Researcher: The target is dinitrogenase from Arcobacteraceae.

Target sequence: MIAIPVKTNKENTAVSTMFGKAKYFALISNDKIEIIRNEHAGGRAVATWLKSMNVDILITSHMGDNPFSVLLEMGIKVYFAGNERIEMNDVLLKYADGELPPLTLENFKTLMKDDLHNNRKSKNKELNKSSIFI

Starting minibinder sequence: NHLTPAEREEVRRAAALGMFLEILRKLSEEDKAAFKREHRAFFREHGGSPSAEQAIQFFLKQLAKLQ

Co-folded model of the target and the binder:
């Protein structure tokens, strides 16, 4: 099952610029698309919720290193949707064509191109490095 | 991505489903009936089993008309 954080509940809505604060998630299988409301707060709670629904692939634009650590811990593969606005149908085609890079510990900083994603989330300063559990 | 041909086809079918739903959202109720007839004719032209790519191209043409 593929999950995508999305901006609205409309068909072919755009990928959200936020993961943990995304208002909606699209859940995609080979025979249906469901857009459901996110009622969870924070990246860890959202990641746990996605795992509970048997999500194994996440396609997202921006995310913090704490949520990324949790997704890796849970064995959810994460693919980067890019820095520009993209609609969910287009991002799915790019994923199918191998055009979305997987997020890894080695490329997370470079692909996000944001100092806030470079282990300096202001809310958790005592975590200067991503706490990645494998 | 290291998708198999079957996995790629599955993801492309999901994208095609998304395009179908987008077209239905954008059409008036009157125009939905015409679209459903065209979609049925498209299915018939491809032996009732179009590929995901054939479906995507058909839906892209429909979306281009809606702009």
């Amino acid at each position: 099952m593929i999950a995508i954080p999305v901006k609205t509940n409309k068909e072919n809505t755009a990928v959200s610029t936020m993961f943990g604060k995304a208002k909606y998630f699209a859940l995609i299988s080979n025979d249906k698309i469901e857009i459901i409301r996110n009622e969870h707060a924070g990246g860890r709670a959202v990641a746990t919720w996605l795992k509970s629904m048997n999500v194994d692939i996440l396609i997202t634009s921006h995310m913090g290193d704490n949520p990324f650590s949790v997704l890796l811990e849970m064995g959810i593969k994460v693919y980067f949707a890019g820095n520009e606005r993209i609609e969910m149908n287009d991002v799915l085609l790019k994923y199918a064509d191998g055009e979305l890079p997987p997020l890894t510990l080695e490329n997370f900083k470079t692909l996000m191109k944001d100092d806030l994603h470079n282990n300096r989330k202001s809310k958790n300063k005592e975590l200067n490095k991503s706490s990645i559990f494998i | 991505n290291h998708l198999t041909p079957a996995e790629r086809e599955e993801v492309r079918r999901a994208a095609a489903l998304g395009m179908f739903l987008e077209i239905l959202r954008k059409l008036s109720e009157e125009d939905k009936a015409a679209f459903k007839r065209e979609h049925r004719a498209f299915f018939r032209e491809h032996g009732g089993s179009p590929s995901a790519e054939q479906a995507i191209q058909f839906f892209l043409k429909q979306l281009a008309k809606l702009q």

Modeller: All structures and effects on binding here are model predictions, with nothing measured in an assay.

Researcher: The first trial is R12L, in the binder's first helix. How does it fare?

Modeller: It ranks lower than the starting design, which remains the incumbent, our best so far. R12 forms a salt bridge with target D97. Leucine cannot pair with that charge, which may explain why the variant has no reliably predicted placement.

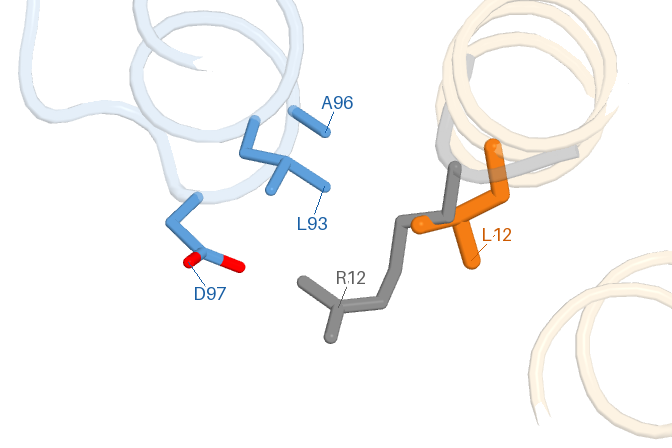
R12L beside target L93, A96 and D97, with the old side chain gray, the new one orange and target residues blue. Dashes in these pictures mark polar contacts in a single prediction; a bond that most other predictions lack is treated as absent in the text.

Researcher: What about L21A with E22V, further along that helix?

Modeller: The predicted effect is negative. Binder L21 only grazes target E11, while binder E22 hydrogen-bonds to target N12 and N89. With both replaced, the binding mode is uncertain. Losing those hydrogen bonds is a plausible cause, but neither change is tested alone.

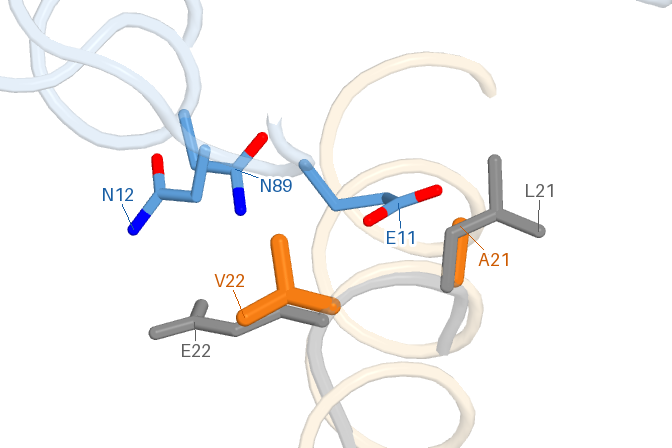
L21A and E22V laid onto the incumbent's pose, near target E11, N12 and N89.

Researcher: And R12H?

Modeller: It ranks lower, and the model cannot place it with confidence. Histidine is shorter than arginine and mostly uncharged at neutral pH, so it probably cannot sustain the salt bridge to target D97.

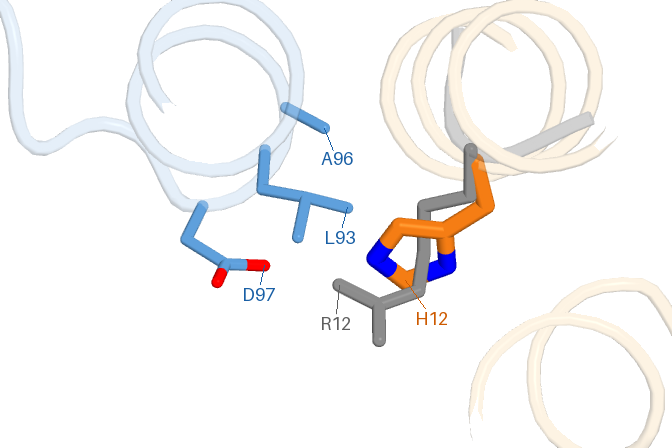
R12H overlaid on the incumbent's pose, with target L93, A96 and D97.

Researcher: What does L3K do in the binder's opening loop?

Modeller: Its predicted effect is negative. L3 rests against target Y95 and A96, whereas the lysine variant finds no clear position. A charged side chain seems poorly suited to that largely nonpolar patch.

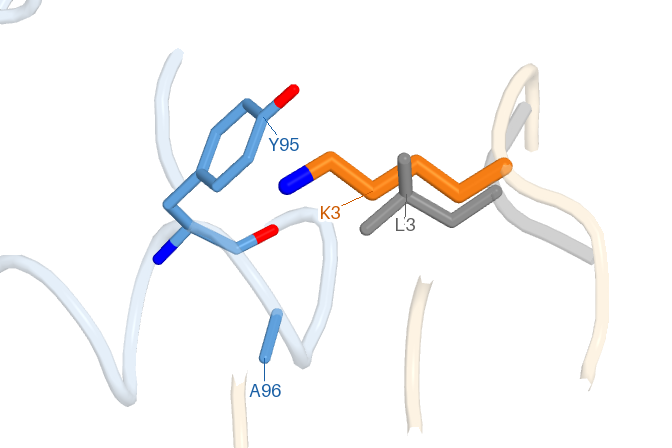
L3K laid onto the incumbent's pose, beside target Y95 and A96.

Researcher: How does L3M compare with the incumbent?

Modeller: That ranks lower too, again without a dependable placement. Methionine is nonpolar, so hydrophobicity alone appears insufficient. Target Y95 and A96 may prefer leucine's compact, branched shape to a flexible chain.

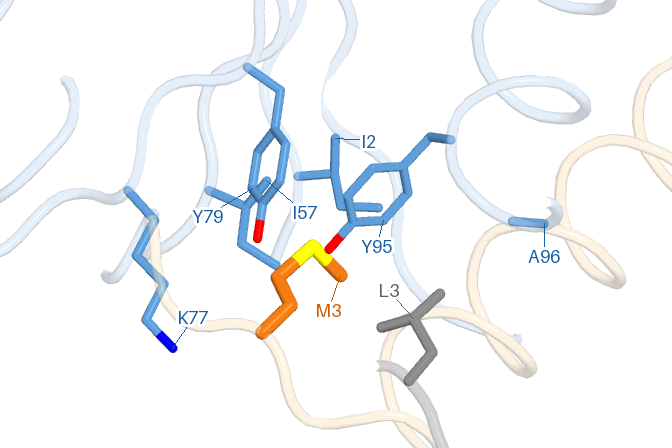
L3M overlaid on the incumbent's pose, with target residues including Y79, Y95 and A96.

Researcher: Next is L60R, in the binder's third helix.

Modeller: It ranks far higher and becomes the incumbent. L60 has no consistent contact with the target, and R60 merely brushes target L93. So slight a contact does not explain a gain this large.

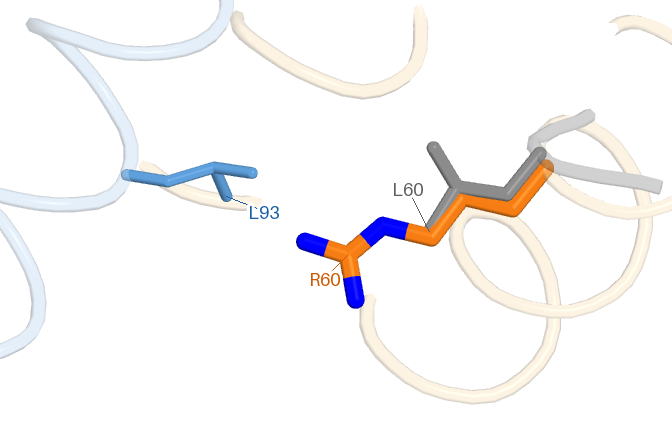
L60R near target L93.

Researcher: With R60 carried forward, what comes of G18V in the first helix?

Modeller: The predicted effect is about neutral, so glycine stays. G18 makes a backbone hydrogen bond to target N89; valine instead packs against target N12, I33, M88 and N89. Meanwhile, binder E22 loses its hydrogen bond to target N89, and binder R25 its packing against target E11. Gains and losses may cancel.

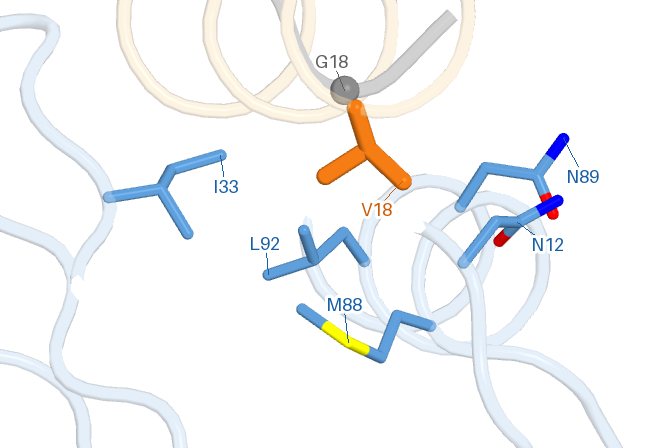
G18V among target N12, I33, M88, N89 and L92.

Researcher: What happens to R12H on this incumbent?

Modeller: It ranks far lower. The arginine that pairs with target D97 is gone, and no convincing complex emerges. Even with R60 present, the binder appears to depend on that salt bridge.

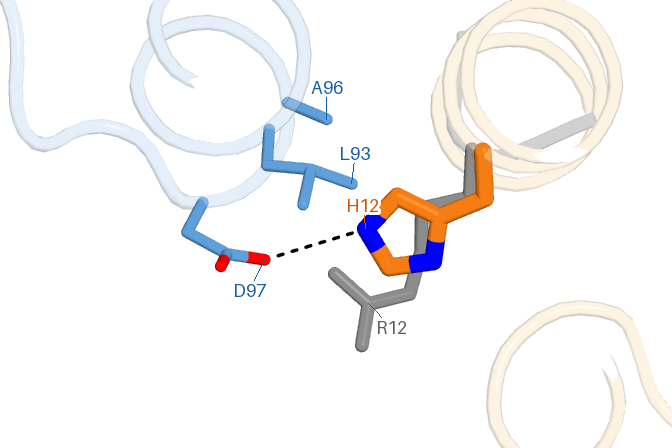
R12H beside target L93, A96 and D97.

Researcher: And A14M, in the middle of the first helix?

Modeller: The predicted effect is positive, and M14 joins the incumbent. Alanine scarcely reaches target I28, I33 and L92, while methionine lies against target I2, I28 and S29 in the strands and N30 in the adjoining loop. Its length probably fills space that alanine leaves empty. Binder E10 also gains a hydrogen bond to target N30, and binder L21 gains packing with target I33.

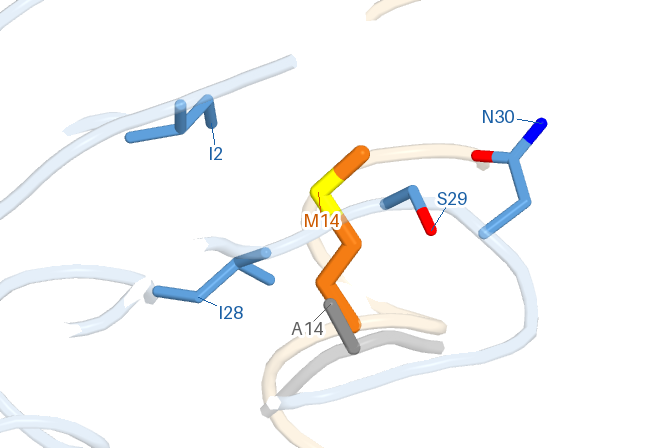
A14M with target I2, I28, S29 and N30.

Researcher: How does R8N do, earlier in that helix?

Modeller: It ranks lower. R8 packs against target A96, and asparagine hydrogen-bonds to that residue's backbone instead. Binder R12 picks up packing with target A96, but binder N1 loses its contact with target G98, as does binder M14 with target N30. The new bond apparently does not repay those losses.

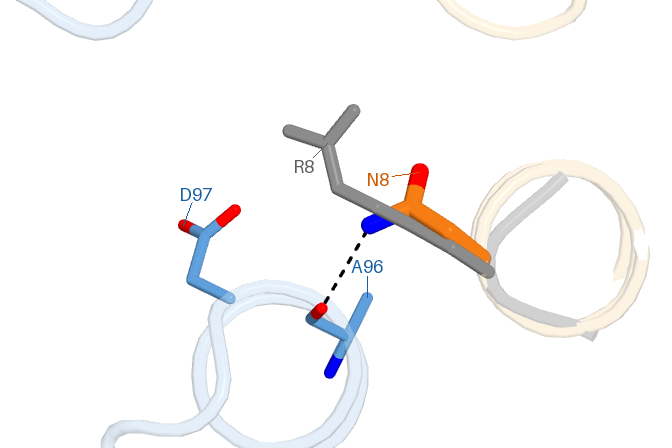
R8N beside target A96 and D97.

Researcher: What about M14I together with M19L, both in the first helix?

Modeller: The predicted effect is strongly negative. In the incumbent, M14 lies across the target's strands and M19 against target N89; the variant has no trustworthy placement. Shorter, branched side chains may fit poorly, though this trial cannot divide the cost between them.

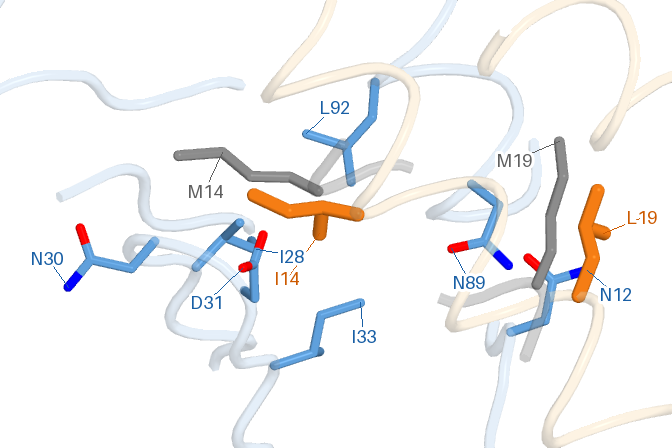
M14I and M19L with target residues including I28, N30, I33 and N89.

Researcher: And R12Y?

Modeller: Tyrosine ranks lower. It packs against target L93, A96 and D97 and hydrogen-bonds to D97, but the salt bridge is gone, and binder M14 loses its contact with target N30. Alongside leucine and histidine, this suggests that the position needs a positive charge.

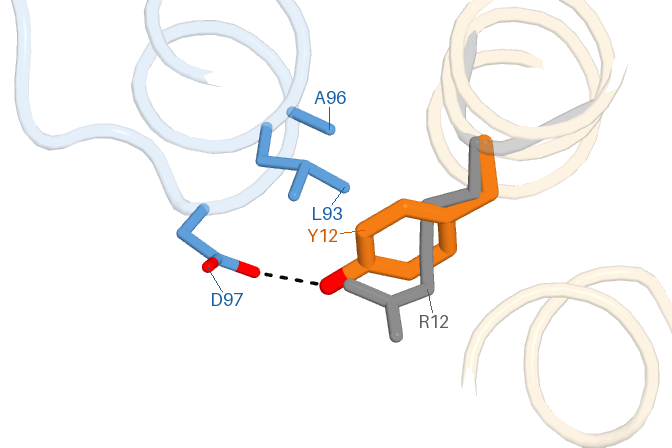
R12Y with target L93, A96 and D97.

Researcher: Where does M19S land?

Modeller: Far lower than the incumbent. M19 leans on target N89, and with serine the model cannot settle on a binding mode. Such a small, polar side chain probably cannot supply methionine's packing.

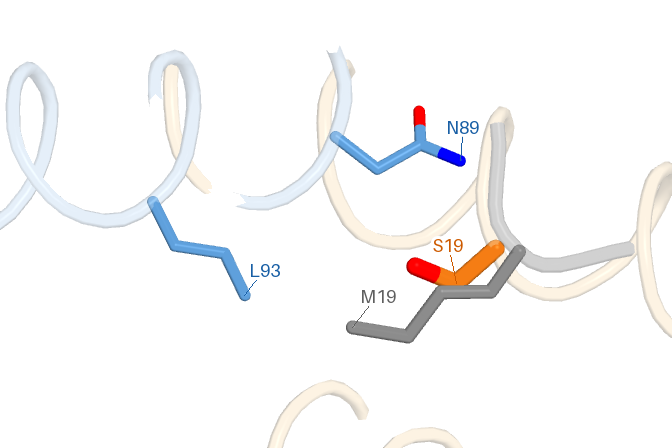
M19S near target N89 and L93.

Researcher: Back in the opening loop, what does H2V do?

Modeller: It ranks about level, and the incumbent stands. Neither histidine nor valine keeps a steady contact with the target. Binder N1 stops packing against target G98, at no evident cost.

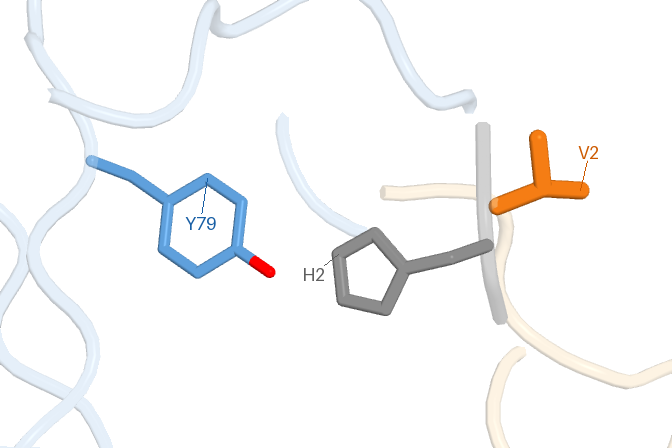
H2V near target Y79.

Researcher: And H2P combined with F43L, in the second helix?

Modeller: The pair ranks higher, and both changes enter the incumbent. Where H2 has no lasting contact, P2 lightly touches target Y79 and G98, and binder N1 gains a hydrogen bond to the backbone of target A96. Proline may steady the loop by restricting its backbone. Neither F43 nor L43 holds a target contact, but an effect within the binder is possible, so neither change gets sole credit.

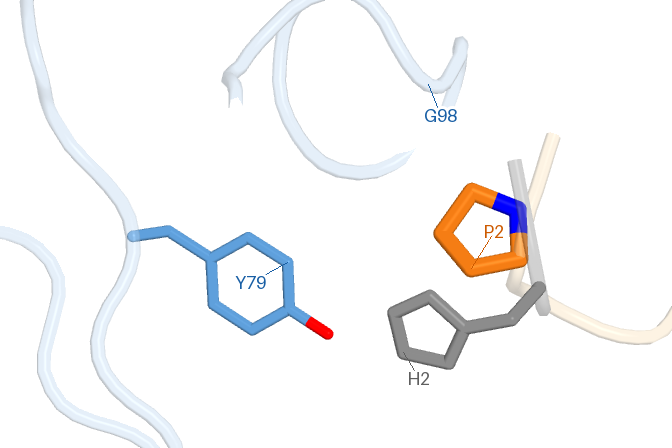
H2P beside target Y79 and G98.

Researcher: What does M19L do by itself?

Modeller: It has a large negative predicted effect. Leucine meets target N89 as methionine does, yet packing disappears between binder V11 and target I2, binder R12 and target L93, and binder L21 and target E11. Its branched shape may shift how the whole helix sits.

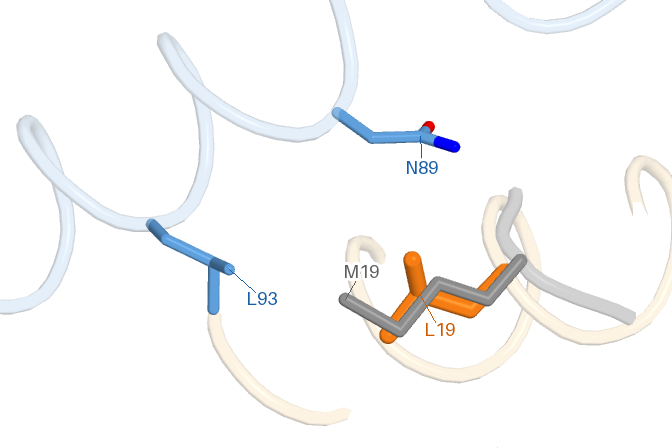
M19L near target N89 and L93.

Researcher: How about G18F?

Modeller: That ranks far lower, with no reliable placement. G18 sits close enough to target N89 for a backbone hydrogen bond. Since valine is tolerated there, I infer room for a modest side chain but not for an aromatic ring.

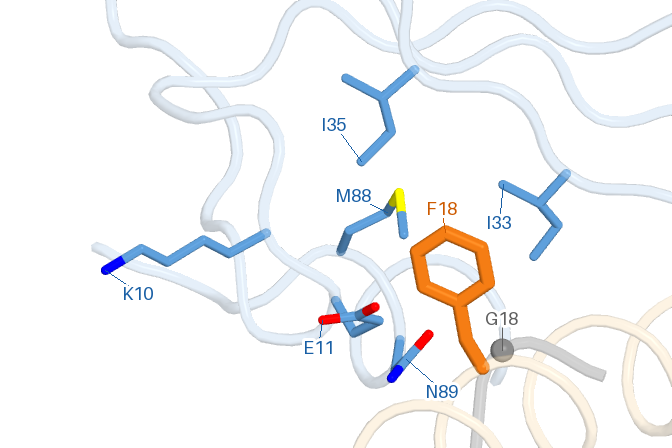
G18F with target residues including E11, I33, M88 and N89.

Researcher: And R60M?

Modeller: The predicted effect is negative, so R60 stays. The faint contact with target L93 disappears, and binder N1 loses its hydrogen bond to target A96 and its packing against target G98. Arginine outranks both leucine and methionine, so charge or polarity may matter, though the contacts leave the reason open.

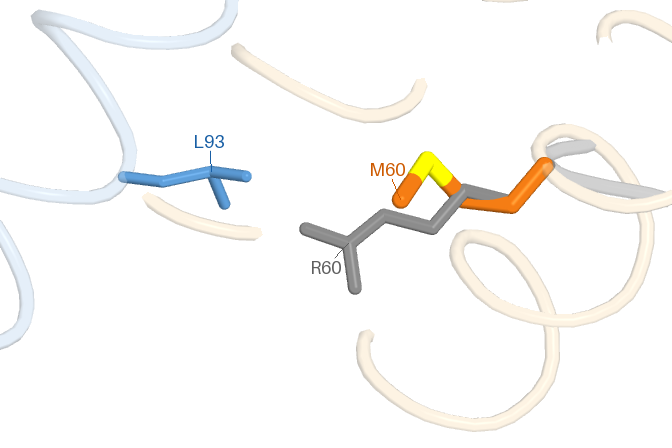
R60M near target L93.

Researcher: Which design ranks highest overall?

Modeller: The one carrying H2P, A14M, F43L and L60R. It ranks far higher than the start, and its interface is confidently predicted.

Final sequence: NPLTPAEREEVRRMAALGMFLEILRKLSEEDKAAFKREHRAFLREHGGSPSAEQAIQFFRKQLAKLQ

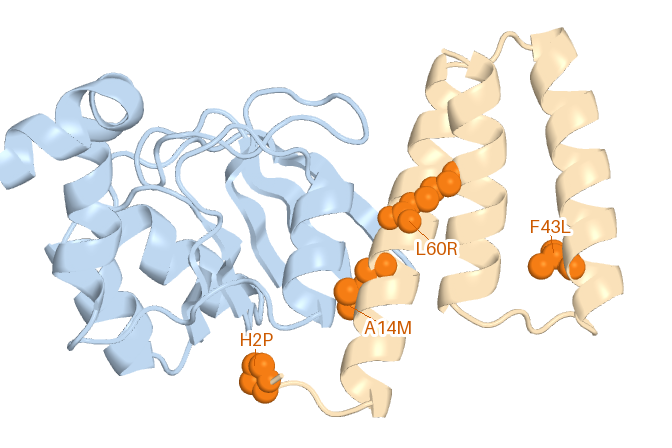
The final complex, with the target pale blue, the binder pale orange and side chains that differ from the start as orange spheres.

Researcher: What does this target want from a binder?

Modeller: The predictions favor an interface carried by the binder's first helix, with arginine at 12 pairing with target D97, methionine at 14 reaching the target's strands, and methionine at 19 against target N89. Binder V11 and A15 cover the target helix around L92, while binder E22 hydrogen-bonds to target N12 and N89 and binder R25 pairs with target E11, though none of these is varied alone.

Beyond that helix, they favor leucine at 3 against target Y95 and A96, arginine at 60, and binder P2 with L43 as a pair. Position 18 suits glycine and tolerates valine. They disfavor removing the charge at 12 or 60, lysine or methionine at 3, asparagine at 8, phenylalanine at 18, serine or leucine at 19, and L21A combined with E22V.